Student: A tryptophan, with its broad aromatic ring, stands out in this site on the HTH araC/xylS-type domain of NimR, a transcriptional regulator from Escherichia coli. The target sequence is: PKIRTMVEMMAKGPVEWGALGQWAGFFAMSERNLARLIVKETGLSFRQWRQQLQLIMALQGLVKGDTVQKVAHTLGYDSTTAFITMFKKGLGQTPGRYIAR

The binder is a nanobody, numbered straight along its chain rather than by an antibody scheme, and it starts as: QVQLQESGGGLVQPGGSLRLSCAASGRTFNTLAMGWFRQAPGKGREFVASIILFVGLADYTDSVKGRFTISRDNAKNTMYLQMNNLKPEDTATYYCARSNFIVNLGKSGGYSHWGQGTQVTVSS

What kind of evidence do we have?

Tutor: The binding outcomes, like the structures, come from a model that predicts structure, and none is measured. Each mutant is compared with the working design, the best one so far. At the outset that is the starting nanobody, which the model cannot place on the target with confidence.

Student: What happens with I to P at position 52, in the binder's CDR2?

Tutor: It is predicted to be deleterious. Proline restricts the backbone and removes an amide hydrogen, which could disturb the loop. Neither version has a dependable pose, though, so contacts cannot explain the result.

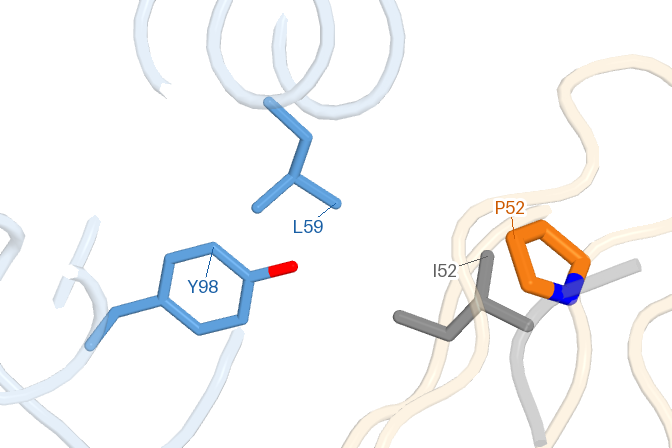
I to P at position 52 near target L59 and Y98, with the old side chain gray, the new one orange and target residues blue. These views use one predicted model apiece and draw its polar contacts as dashes; the text follows the consensus of the predictions, so the two can differ.

Student: And I to N at position 102, in CDR3?

Tutor: That mutant ranks lower. A branched hydrocarbon gives way to a polar amide, which is costly to bury without hydrogen-bond partners. Whether it is buried here is unclear, since the pose remains uncertain.

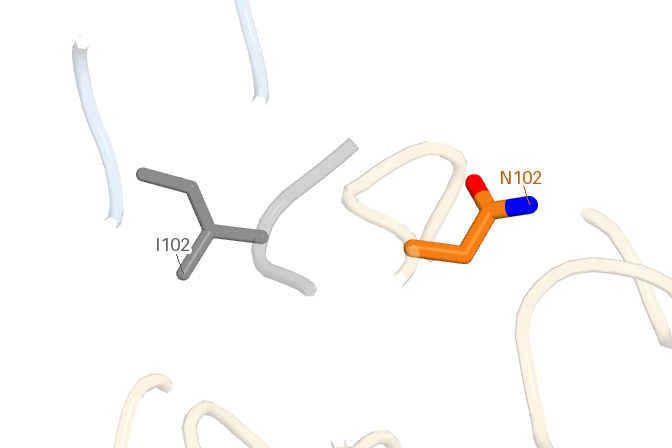
I to N at position 102, with the old binder laid onto the new pose and no target residue close enough to draw.

Student: What about I to F at position 102?

Tutor: Predicted affinity falls. Phenylalanine keeps the position hydrophobic, so greasiness alone does not seem to be enough. Size or shape may matter, but there is no reliable placement to check that against.

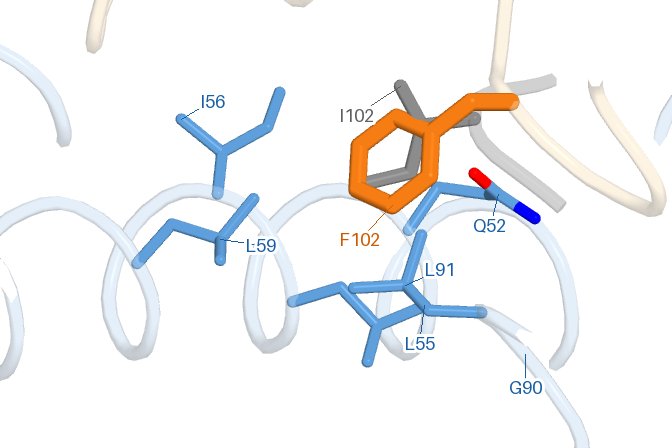
I to F at position 102, shown with target Q52, L55, I56, L59, G90 and L91.

Student: Suppose we combine I to L at position 52 with I to V at position 102.

Tutor: The pair is predicted to weaken binding. Both changes are conservative: one moves a branch along the side chain, and the other removes a carbon. The binder still has no settled pose, and we cannot tell which change is responsible.

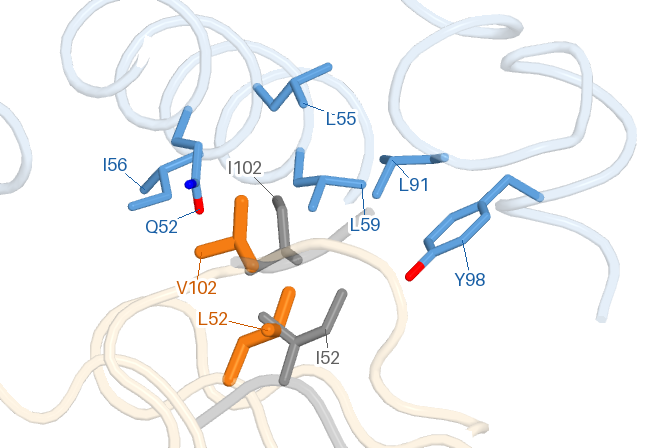
I to L at position 52 and I to V at position 102, with target Q52, L55, I56, L59, L91 and Y98.

Student: How about N to T at position 30, in CDR1, together with I to T at position 102?

Tutor: This ranks lower too. Threonine keeps isoleucine's branching near the backbone but is smaller and more polar, while at position 30 it replaces an amide with a hydroxyl and a methyl. The placement stays doubtful and the two effects are inseparable.

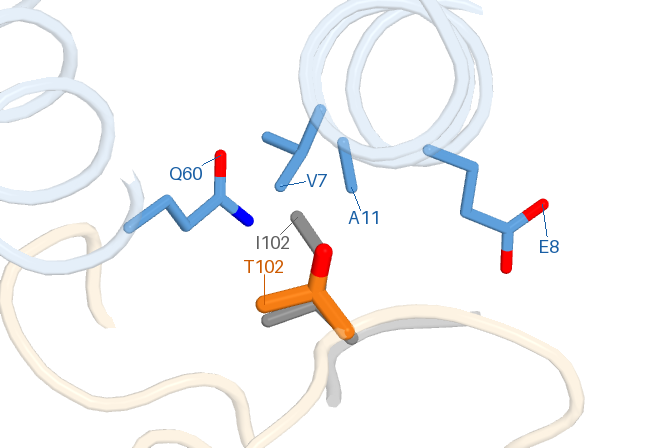
I to T at position 102, with the old binder laid onto the new pose and target V7, E8, A11 and Q60 drawn.

Student: What does N to R at position 100 do in CDR3?

Tutor: It is predicted to be neutral. The long, positively charged side chain brings no convincing pose, so the starting sequence remains the working design.

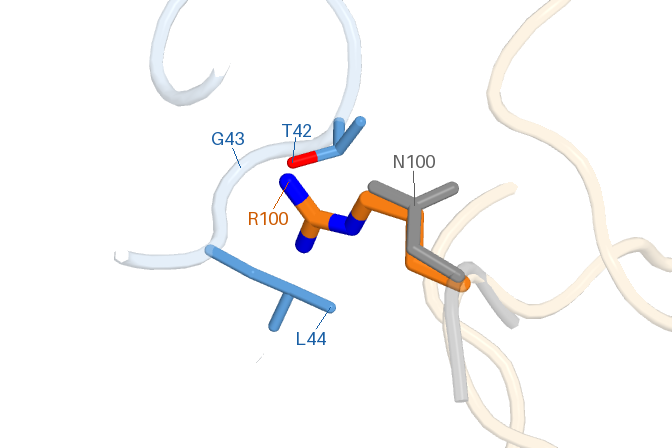
N to R at position 100, shown with target T42, G43 and L44.

Student: And its neighbor, F to L at position 101?

Tutor: That is predicted to improve binding. The binder now adopts a credible pose, with its L101 resting against target L44 and Q52. A smaller, more flexible hydrophobic side chain may fit there more easily than a rigid ring, although we have no trustworthy view of the phenylalanine for comparison. This mutant becomes the working design.

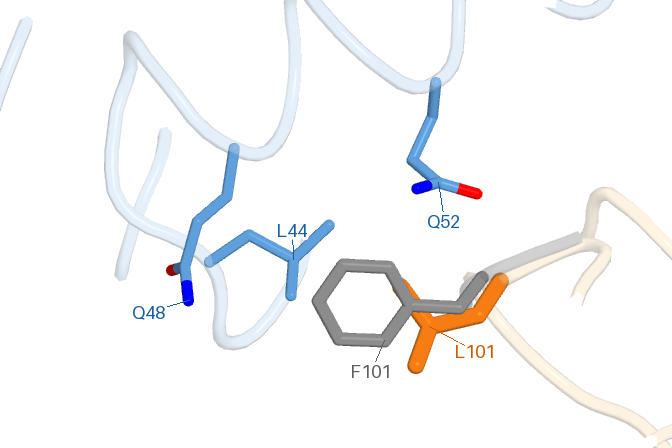
F to L at position 101, beside target L44, Q48 and Q52.

Student: What comes of L to F at position 32, in CDR1?

Tutor: It is predicted to impair binding. The binder's L32 lies against the target's tryptophan, W49, along with Q52 and I56. With phenylalanine, confidence in the pose is lost. An aromatic ring might seem a natural partner for tryptophan, but I infer that this space suits leucine's size and shape better.

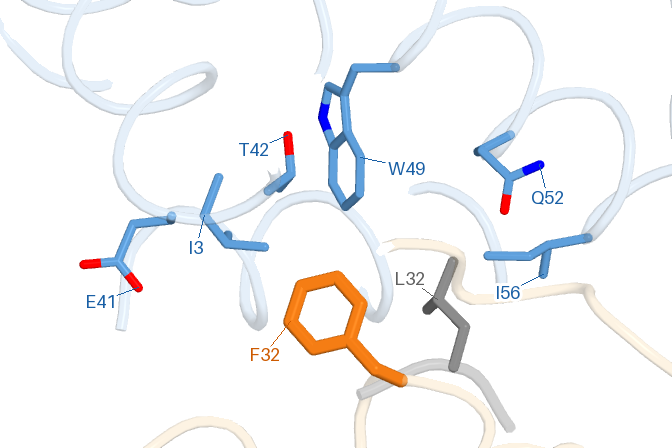
L to F at position 32, among target I3, E41, T42, W49, Q52 and I56.

Student: And L to V at position 57, in CDR2?

Tutor: Predicted affinity drops. The binder's L57 leans on target Y98, and with valine the complex no longer has a well-defined arrangement. Valine is shorter and may not reach the tyrosine ring, so leucine stays.

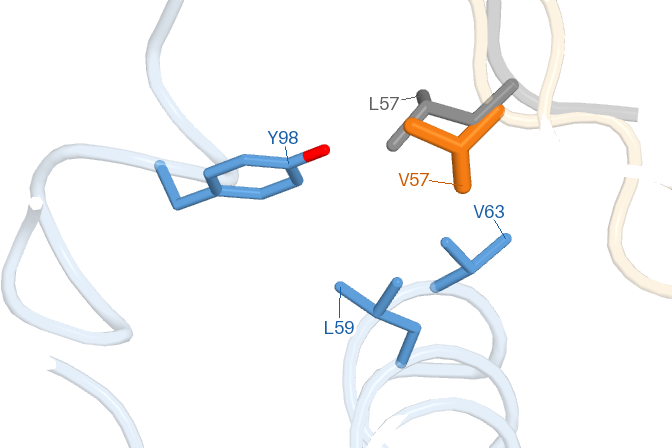
L to V at position 57, near target L59, V63 and Y98.

Student: Back in CDR3, what about V to T at position 103?

Tutor: It is predicted to be beneficial. Valine packs against target L91, whereas threonine only grazes Q52, G90 and L91. Elsewhere, binder F29 gains contact with target P1 and binder N100 with target T42, while binder L32 loses touch with target Q52. Threonine has nearly valine's shape but carries a hydroxyl, which may suit a partly exposed spot and let the loops settle differently. The local contacts alone do not explain the gain. We carry this change forward.

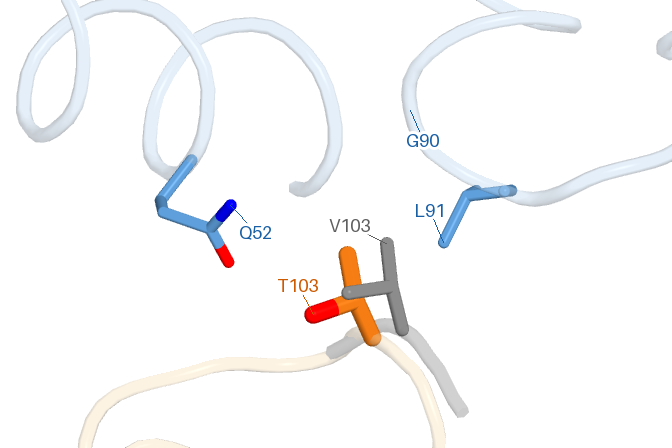
V to T at position 103, with target Q52, G90 and L91.

Student: What happens with N to S at position 30?

Tutor: Predicted affinity rises. Asparagine hydrogen-bonds to the backbone of target E41, and serine keeps that bond while also nestling against target T42. Binder L32 regains its contact with target Q52. The shorter side chain plausibly lets CDR1 sit closer, and S30 joins the working design.

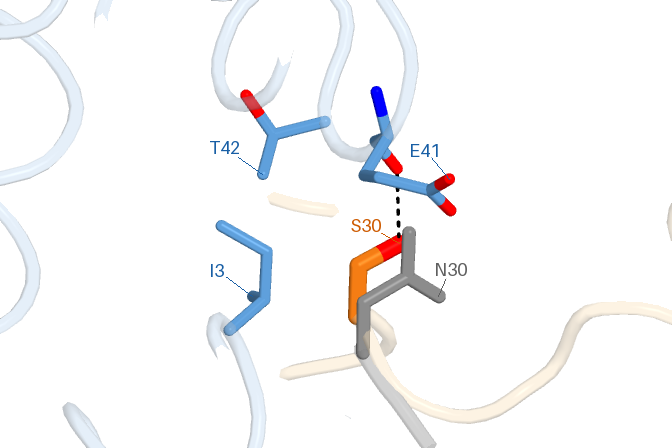
N to S at position 30, next to target I3, E41 and T42.

Student: And G to E at position 109, further along CDR3?

Tutor: The ranking is about the same. Neither glycine nor glutamate makes lasting contact with the target, so the added charge has no evident partner there. Binder L32 picks up target V7, without a clear benefit, and we keep glycine.

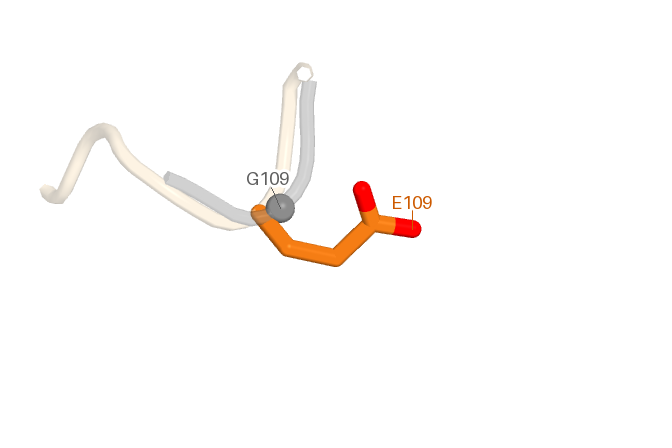
G to E at position 109, with no target residue near enough to draw.

Student: What about F to T at position 54, in CDR2?

Tutor: It is predicted to be neutral. Phenylalanine packs against target V7, and its backbone hydrogen-bonds to target Q60. Threonine merely brushes V7, I56 and Q60, but binder L32 now reaches target V7 and binder V55 reaches target Q60. Those contacts may offset the loss, suggesting that the ring is dispensable. The working design stays as it is.

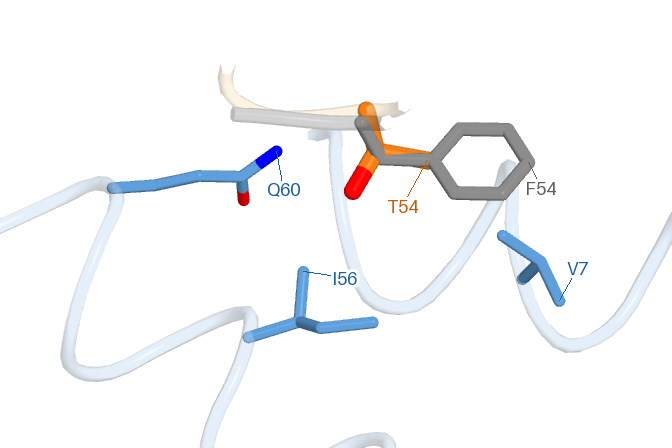
F to T at position 54, shown with target V7, I56 and Q60.

Student: What does F to Y at position 29 do in CDR1?

Tutor: Predicted affinity is essentially unchanged. Phenylalanine sits against target P1, I3 and E41. Tyrosine trades P1 for R4 and adds a hydrogen bond to E41, while binder F54 gains target A11. A hydrogen bond near the surface competes with water, which may be why it brings no net gain. F29 is retained.

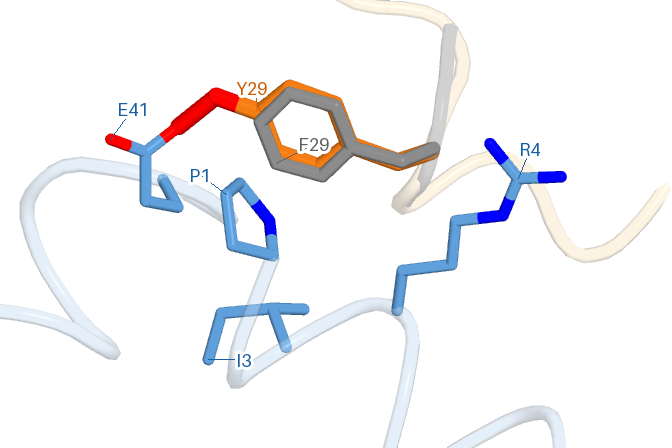
F to Y at position 29, with target P1, I3, R4 and E41.

Student: Suppose we pair F to L at position 54 with I to V at position 102.

Tutor: Together they are predicted to strengthen binding. Binder L54 keeps the contact with target V7 and adds I56, giving up the backbone hydrogen bond to Q60. Binder V102 keeps isoleucine's backbone hydrogen bond to target Q52 and its packing against L55 and I56, but loses L91. In CDR1, F29 gains a backbone hydrogen bond to target R4, and L32 exchanges target Q52 for V7.

Two smaller hydrophobic side chains may let the loops seat better, but neither change can be credited alone. Valine at 102 also appeared in a lower-ranking pair, with a different partner and background. Both changes enter the working design.

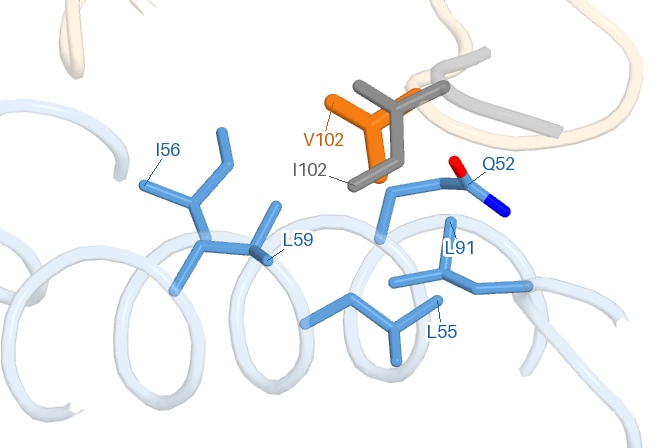
I to V at position 102, among target Q52, L55, I56, L59 and L91.

Student: What about S to K at position 30?

Tutor: It is predicted to weaken binding sharply. Lysine hydrogen-bonds to the backbone of target K40 and E41 and lies along E41, but serine's contact with T42 is gone. Binder F29 loses target P1 and its backbone bond to R4, and binder L32 loses target V7. Binder N100 does gain target L44. The long side chain probably displaces CDR1, costing more than a nearby glutamate can repay. Serine stays.

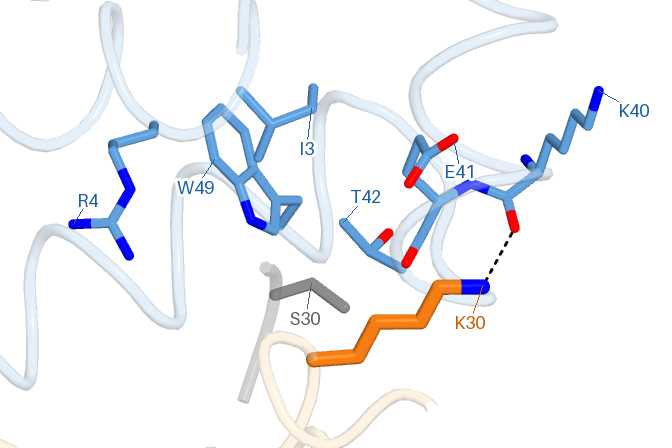
S to K at position 30, with target I3, R4, K40, E41, T42 and W49.

Student: And G to E at position 109, on the current working design?

Tutor: Again it is predicted to be neutral. Neither residue holds steadily to the target, consistent with a position outside the interface. It is not adopted.

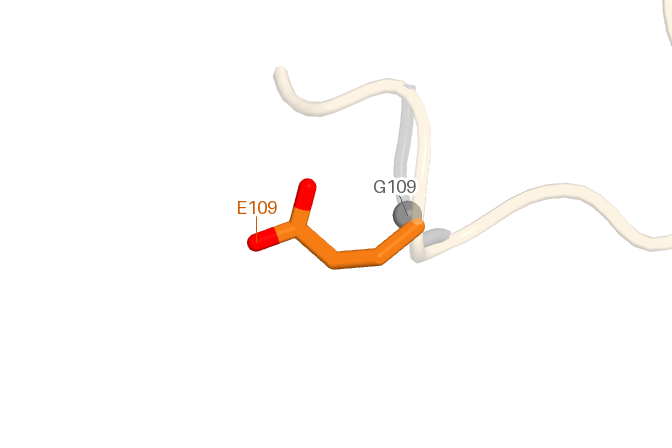
G to E at position 109, where no target residue lies close enough to show.

Student: What comes of N to G at position 104, in CDR3?

Tutor: The mutant ranks about level. Neither version has a persistent target contact at that position. Binder L57 gains target L59 and V63, perhaps through a small shift in pose, but the working design is unchanged.

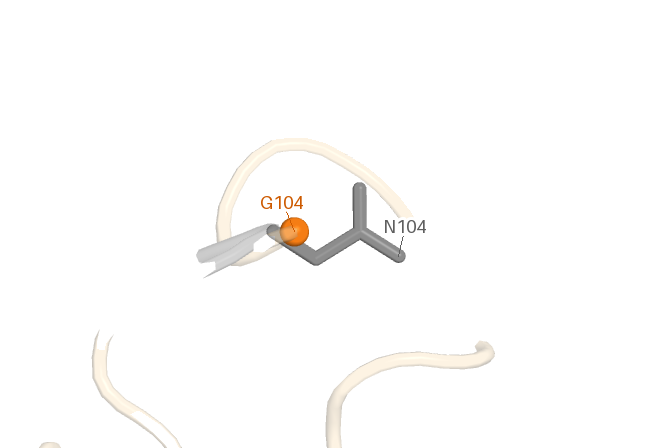
N to G at position 104, with no target residue close enough to draw.

Student: Which design is best overall?

Tutor: The one combining N to S at position 30, F to L at positions 54 and 101, I to V at position 102 and V to T at position 103. It ranks far above the start, though its predicted interface is only moderately confident. Its sequence is: QVQLQESGGGLVQPGGSLRLSCAASGRTFSTLAMGWFRQAPGKGREFVASIILLVGLADYTDSVKGRFTISRDNAKNTMYLQMNNLKPEDTATYYCARSNLVTNLGKSGGYSHWGQGTQVTVSS

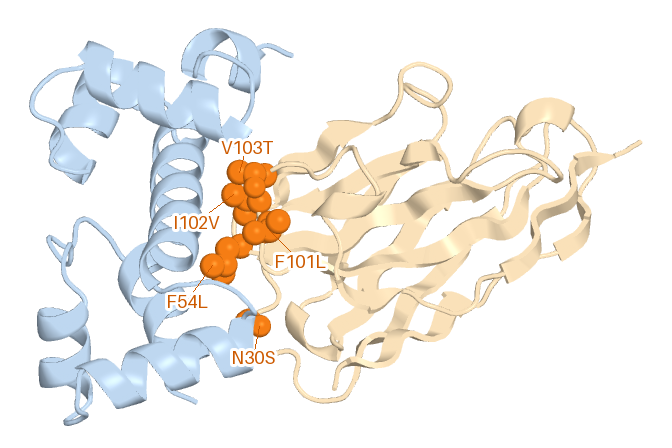
The whole final complex, with the target pale blue, the binder pale orange and side chains that differ from the start as orange spheres.

Student: So what does this target want from a binder?

Tutor: The predictions favor medium-sized aliphatic side chains across its largely helical, hydrophobic face. Binder L32 covers target V7, W49 and I56, while binder L54 and V102 also converge on I56, with V102 bonding through its backbone to target Q52. Binder L101 meets target L44 and Q52, binder V55 meets target L59 and V63, and binder L57 reaches target Y98.

Around that core, they favor small polar residues at binder positions 30, by target E41 and T42, and 103, by target G90. The model also shows backbone hydrogen bonds from binder F29 and T31 to target R4, and a hydrogen bond from binder N100 to the backbone of target T42. Salt bridges join binder R27 to target E41 and binder D59 to target R101, although no mutant tests them.

The predictions argue against phenylalanine at binder positions 32 and 101, shortening L57 and, most strongly, lysine at 30. Proline at 52 and asparagine or phenylalanine at 102 are also disfavored, though only in designs with uncertain poses.